The target is SsrA-binding protein from Listeria monocytogenes serotype 4b.

Target sequence: MPKGDGKLVAQNKKARHDYAIEETFEAGIVLQGTEIKSVRNARVNLKDSYARIDKGEIFLHNMHISPYEQGNRYNHDPLRTRKLLLHKKQISRLIGETKESGYSIVPLKMYIKDGYAKVLIGVARGKKKYDKRQDLKQKEAKRDIERAFKERQQ

Starting nanobody sequence: QVQLQESGGGLVQPGSSLRLSCAASGFTIDKYAMHWVRQAPGKGPEWVSIILAYGGDTNYATSVKGRFSISRDNPSKTLYLQMNSLRPEDSAVYYCARKRLGGGYDPNGYPLYYRGQGTQVTVSS

All structures and binding outcomes here are computational predictions, and none has been measured.

## Candidate 1: A33Y+D57S

Changing the starting binder by A33Y+D57S is expected to reduce affinity. Binder A33 forms a backbone hydrogen bond with target strand residue E22, and binder D57 makes a salt bridge with target R16. The candidate cannot be placed reliably on the target. Tyrosine may crowd the paired backbones, and serine gives up the charge, so either could be responsible. The starting design remains the incumbent, the best so far.

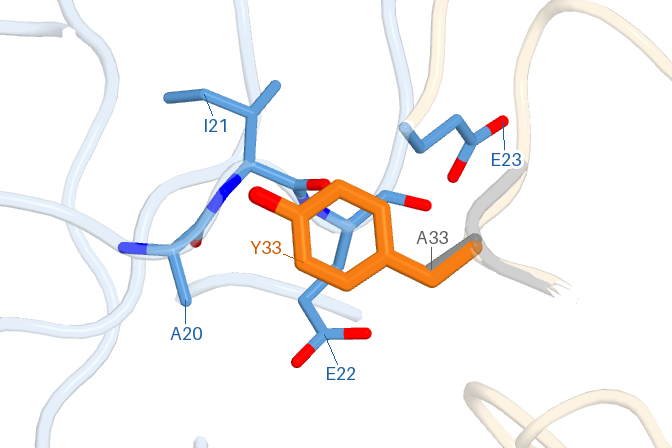
A33Y is overlaid on the earlier pose, with the old side chain gray, the new one orange and target A20, I21, E22 and E23 blue. The close-ups each come from a single predicted structure, whose polar contacts are dashed; a bond that most other predictions lack is treated as absent in the text.

## Candidate 2: Y110R

With Y110R, predicted affinity is essentially unchanged, and the incumbent stays. In the binder's CDR3 loop, Y110 rests against target helix residue R147. Arginine instead puts a positive charge beside R147, and binder P45 loses contact with target E146, with no evident net cost.

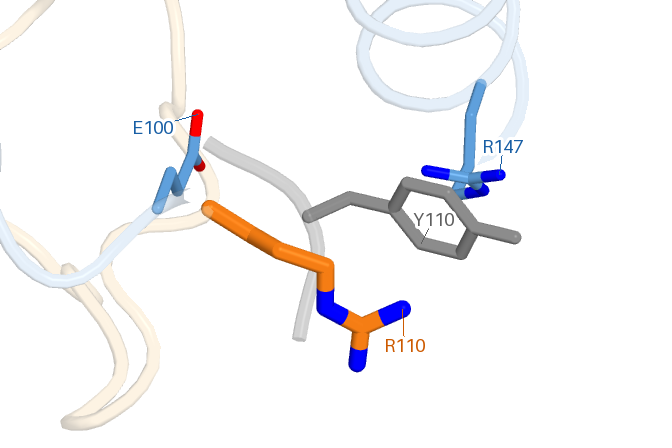
Y110R is shown near target E100 and R147, with the old binder laid onto the new pose.

## Candidate 3: K99I+L101R

The modelled interface deteriorates with K99I+L101R, and both changes are dropped. Binder K99 forms a salt bridge with target E22 and a hydrogen bond with target Y103, while binder L101 lies against target E22, E23 and E97. No dependable pose emerges for the candidate. Isoleucine can make neither of lysine's polar interactions, though the arginine may also contribute.

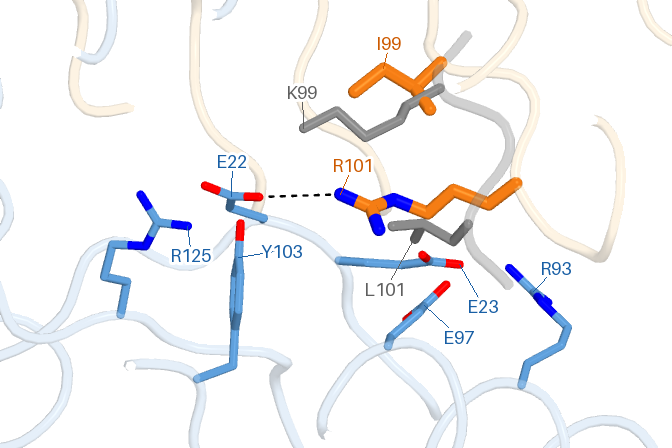
K99I+L101R appears among target E22, E23, R93, E97, Y103 and R125.

## Candidate 4: Y54H+L101P

Predicted affinity decreases with Y54H+L101P, so the incumbent stands. In CDR2, binder Y54 nestles against target R16, I21, L108 and L120, a largely hydrophobic patch. The new contacts are uncertain, but the smaller, more polar histidine may cover this patch poorly, and proline may distort CDR3.

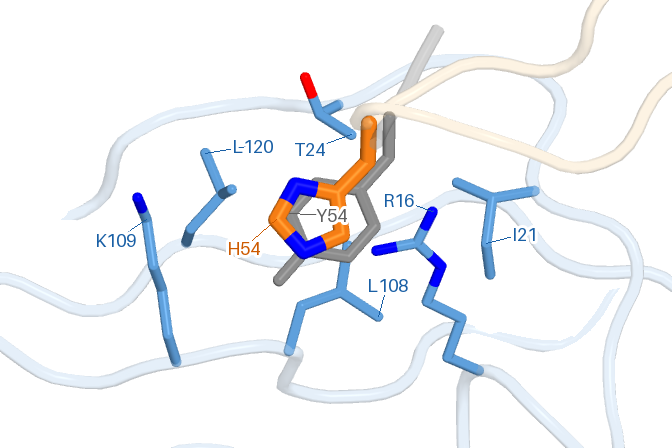
Y54H is shown with target R16, I21, T24, L108, K109 and L120.

## Candidate 5: L52Y

The single change L52Y is expected to enhance affinity. Binder L52, in CDR2, only grazes target I21, whereas tyrosine lies against both A20 and I21. Its broad ring probably covers surface that leucine cannot reach. Although binder P45 and W47 lose contact with target E146 and Q138, respectively, this candidate becomes the incumbent.

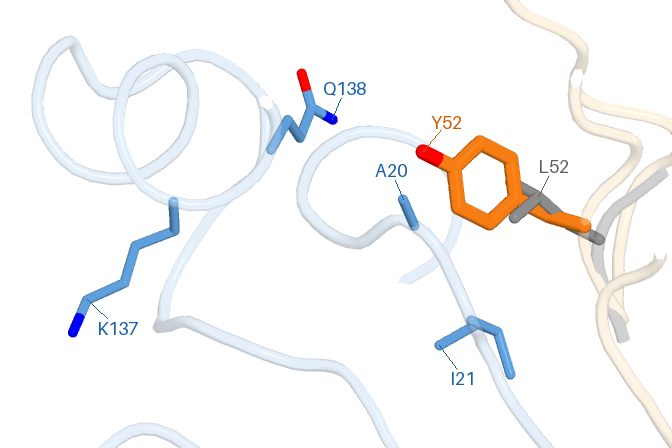
L52Y is shown beside target A20, I21, K137 and Q138.

## Candidate 6: D30L+N108D

Adding D30L+N108D lowers predicted affinity, and neither change is kept. Binder D30, in CDR1, brushes target M1 and P2, while leucine finds no lasting partner. In CDR3, N108D turns a faint contact with target R147 into a salt bridge. Binder W47 and N59 also gain contact with target Q138, but binder Y52 slips off target I21, a loss that may outweigh these gains.

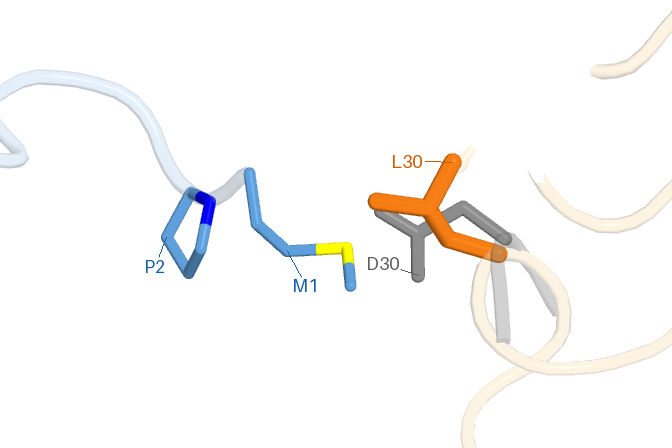
D30L appears with target M1 and P2.

## Candidate 7: A33I+R100L

With A33I+R100L, the modelled interface deteriorates sharply, leaving the incumbent in place. Binder A33 sits against target E22 and bonds to its backbone, whereas binder R100 has no stable target contact. The candidate's placement is unresolved. Branched isoleucine may push the backbones apart, as suspected for tyrosine, but neither change at position 33 is tested alone.

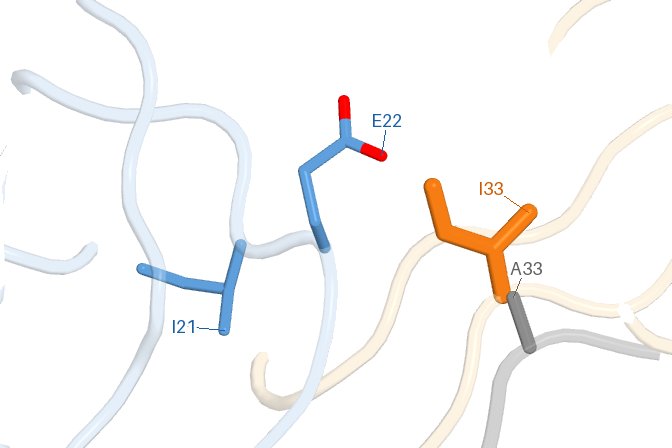
A33I is shown next to target I21 and E22.

## Candidate 8: Y54M+N108E

Y54M+N108E is expected to reduce affinity and is set aside. Binder M54 touches target T24 and L120 and makes a backbone hydrogen bond to R16, but lacks tyrosine's contacts with target I21 and L108. Nearby, binder A53 loses its packing against target E22 and E23, and binder G55 loses its bond to R16. New salt bridges, from binder E108 to target R147 and binder D57 to target K127, apparently fail to compensate.

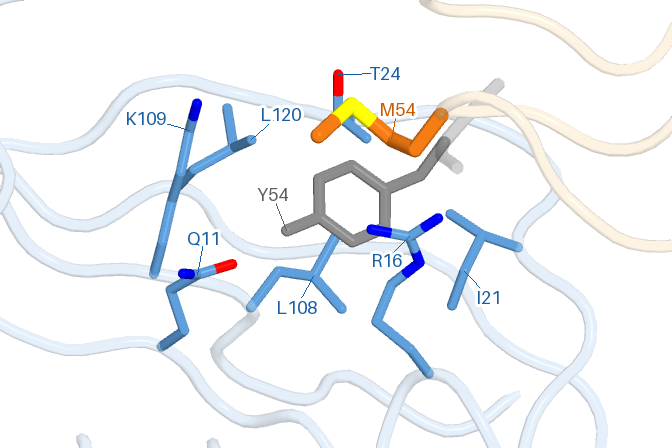
Y54M is drawn with target residues including R16, I21, T24, L108 and L120.

## Candidate 9: Y52L+Y54W

Predicted affinity decreases steeply with Y52L+Y54W, so the incumbent keeps both tyrosines. No reliable arrangement of the complex is found. Y52L removes the ring that covers target A20 and I21, but the starting design accommodates leucine there. This suggests that tryptophan adds a penalty of its own, perhaps by being too bulky for the patch around target L108 and L120.

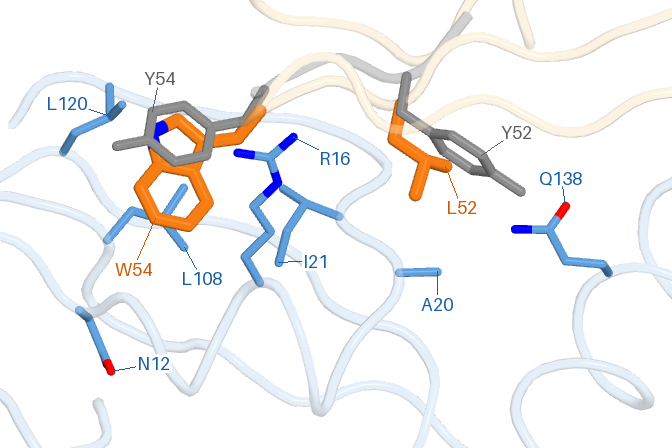
Y52L+Y54W appears with target N12, R16, A20, I21, L108, L120 and Q138.

## Candidate 10: Y54R

Y54R alone is expected to reduce affinity greatly and is discarded. Its contacts cannot be assigned with confidence, but arginine would bring a positive charge to a mostly nonpolar patch beside target R16. This change isolates the importance of binder Y54. Together with the histidine, methionine and tryptophan candidates, it suggests a preference for an uncharged ring of tyrosine's size.

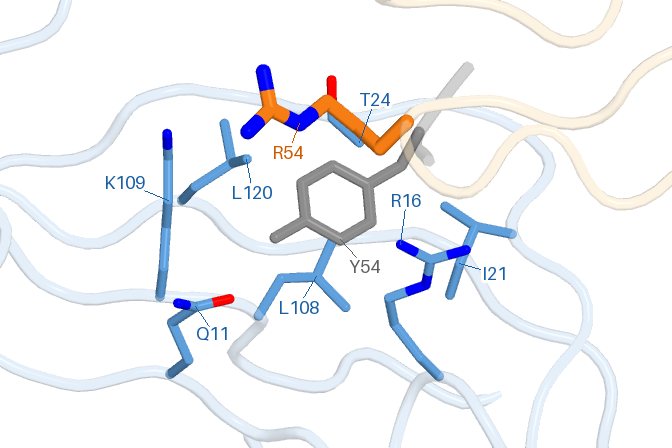
Y54R is shown among target residues including R16, I21, L108, K109 and L120.

## Candidate 11: A53H

The modelled interface deteriorates severely with A53H, and alanine is retained. Binder A53 makes a backbone hydrogen bond with target I21 and fits closely against I21, E22 and E23. The candidate has no trustworthy pose, plausibly because a histidine ring cannot fit where the chains approach so closely.

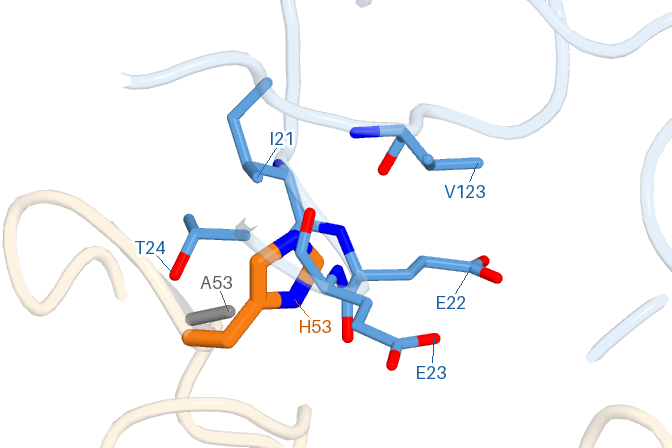
A53H is overlaid on the earlier pose beside target I21, E22, E23, T24 and V123.

## Candidate 12: Y110R+L112K

Predicted affinity increases with Y110R+L112K, and both changes join L52Y in the incumbent. Like the tyrosine before it, binder R110 lies along target R147, now despite a shared charge, and it adds a salt bridge to target E151. Binder position 112 has no persistent target contact as either residue. Because Y110R alone makes little difference in the starting design, the new bridge may depend indirectly on K112 or Y52.

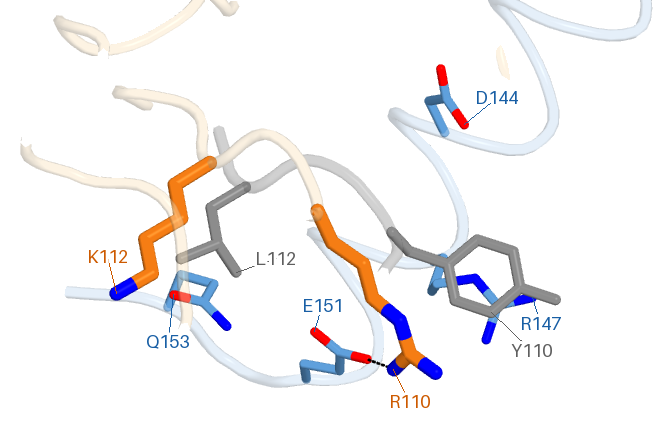
Y110R+L112K is shown with target D144, R147, E151 and Q153.

## Candidate 13: T28D+Y105Q

T28D+Y105Q leaves predicted affinity about level and is not adopted. Binder positions 28, in CDR1, and 105, in CDR3, make no consistent target contact in either the incumbent or the candidate. A salt bridge between binder D57 and target K128 disappears with little apparent effect.

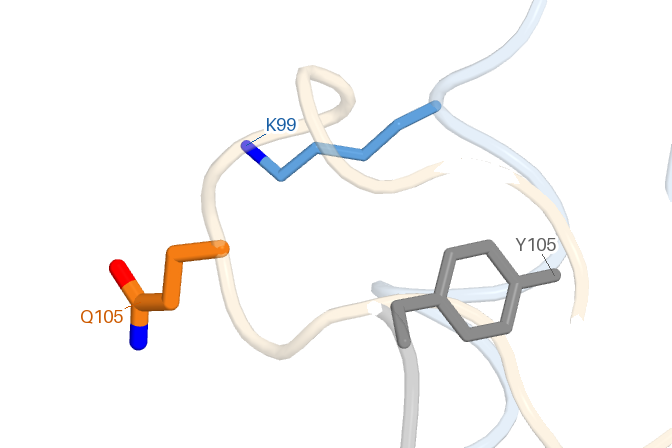
Y105Q is shown near target K99, with the old binder laid onto the new pose.

## Candidate 14: Y54M+Y113M

With Y54M+Y113M, predicted affinity decreases sharply, and the incumbent holds. Binder M113 preserves tyrosine's contacts with target I145 and A148. Binder M54 touches target R16, T24 and L120 but again misses I21 and L108, while binder A53 again loses its packing against target E22 and E23. Binder D57 switches its salt bridge from target K128 to K127. The recurring losses point toward Y54M, although a cost from Y113M cannot be excluded.

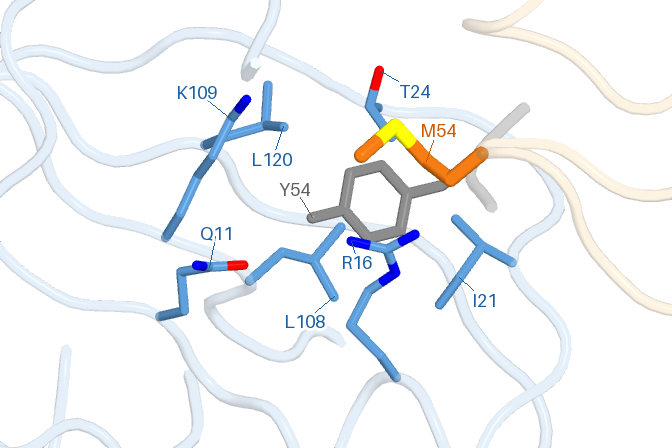
Y54M appears with target residues including R16, I21, T24, L108 and L120.

## Candidate 15: R100K+Y105Q

The modelled interface improves greatly with R100K+Y105Q, which is carried forward. Neither of the old CDR3 residues engages the target steadily. Now binder K100 makes a backbone hydrogen bond to target R93, binder Q105 rests on target G96, and binder K99 gains a salt bridge with target E97. The loop appears to settle against this helix. Y105Q brings no gain alongside T28D, so R100K or the combination probably matters, but lysine is not tested alone.

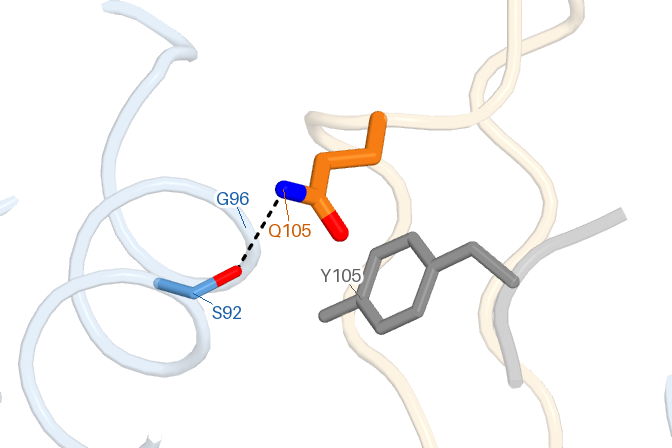
Y105Q is shown near target S92 and G96, with the old binder laid onto the new pose.

## The resulting design

The best design carries L52Y+R100K+Y105Q+Y110R+L112K. Its interface is modelled with confidence, and its predicted affinity is far higher than that of the starting nanobody.

Final sequence: QVQLQESGGGLVQPGSSLRLSCAASGFTIDKYAMHWVRQAPGKGPEWVSIIYAYGGDTNYATSVKGRFSISRDNPSKTLYLQMNSLRPEDSAVYYCARKKLGGGQDPNGRPKYYRGQGTQVTVSS

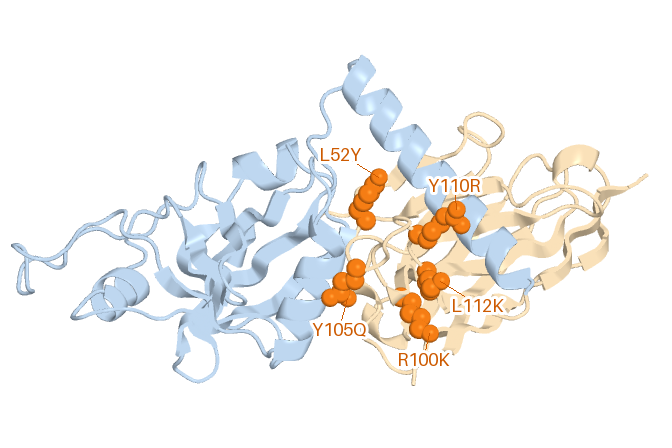
The whole final complex is shown with the target pale blue, the binder pale orange and the changed side chains as orange spheres.

## What the target wants from a binder

The predictions favor backbone pairing of binder K31, A33 and A53 with target T24, E22 and I21, respectively, with small side chains at 53 and probably 33. Beside this pairing, they favor tyrosine at binder 52, over target A20 to E22, and at binder 54, against target R16, I21, L108 and L120.

Complementary charges surround these contacts: binder D57 meets target R16 and K128, binder K99 meets target E22 and E97, and binder R110, introduced with K112, meets target E151. Binder K100 and Q105 are favored together near target R93 and G96. Binder V37, P45, W47, Y95 and Y113 supply nonpolar and aromatic surface to the target helix bearing I145 and F149, though this face is scarcely tested.

The predictions argue against adding bulk where the backbones pair, replacing binder Y54, or accepting an extra salt bridge at the expense of close packing in CDR2.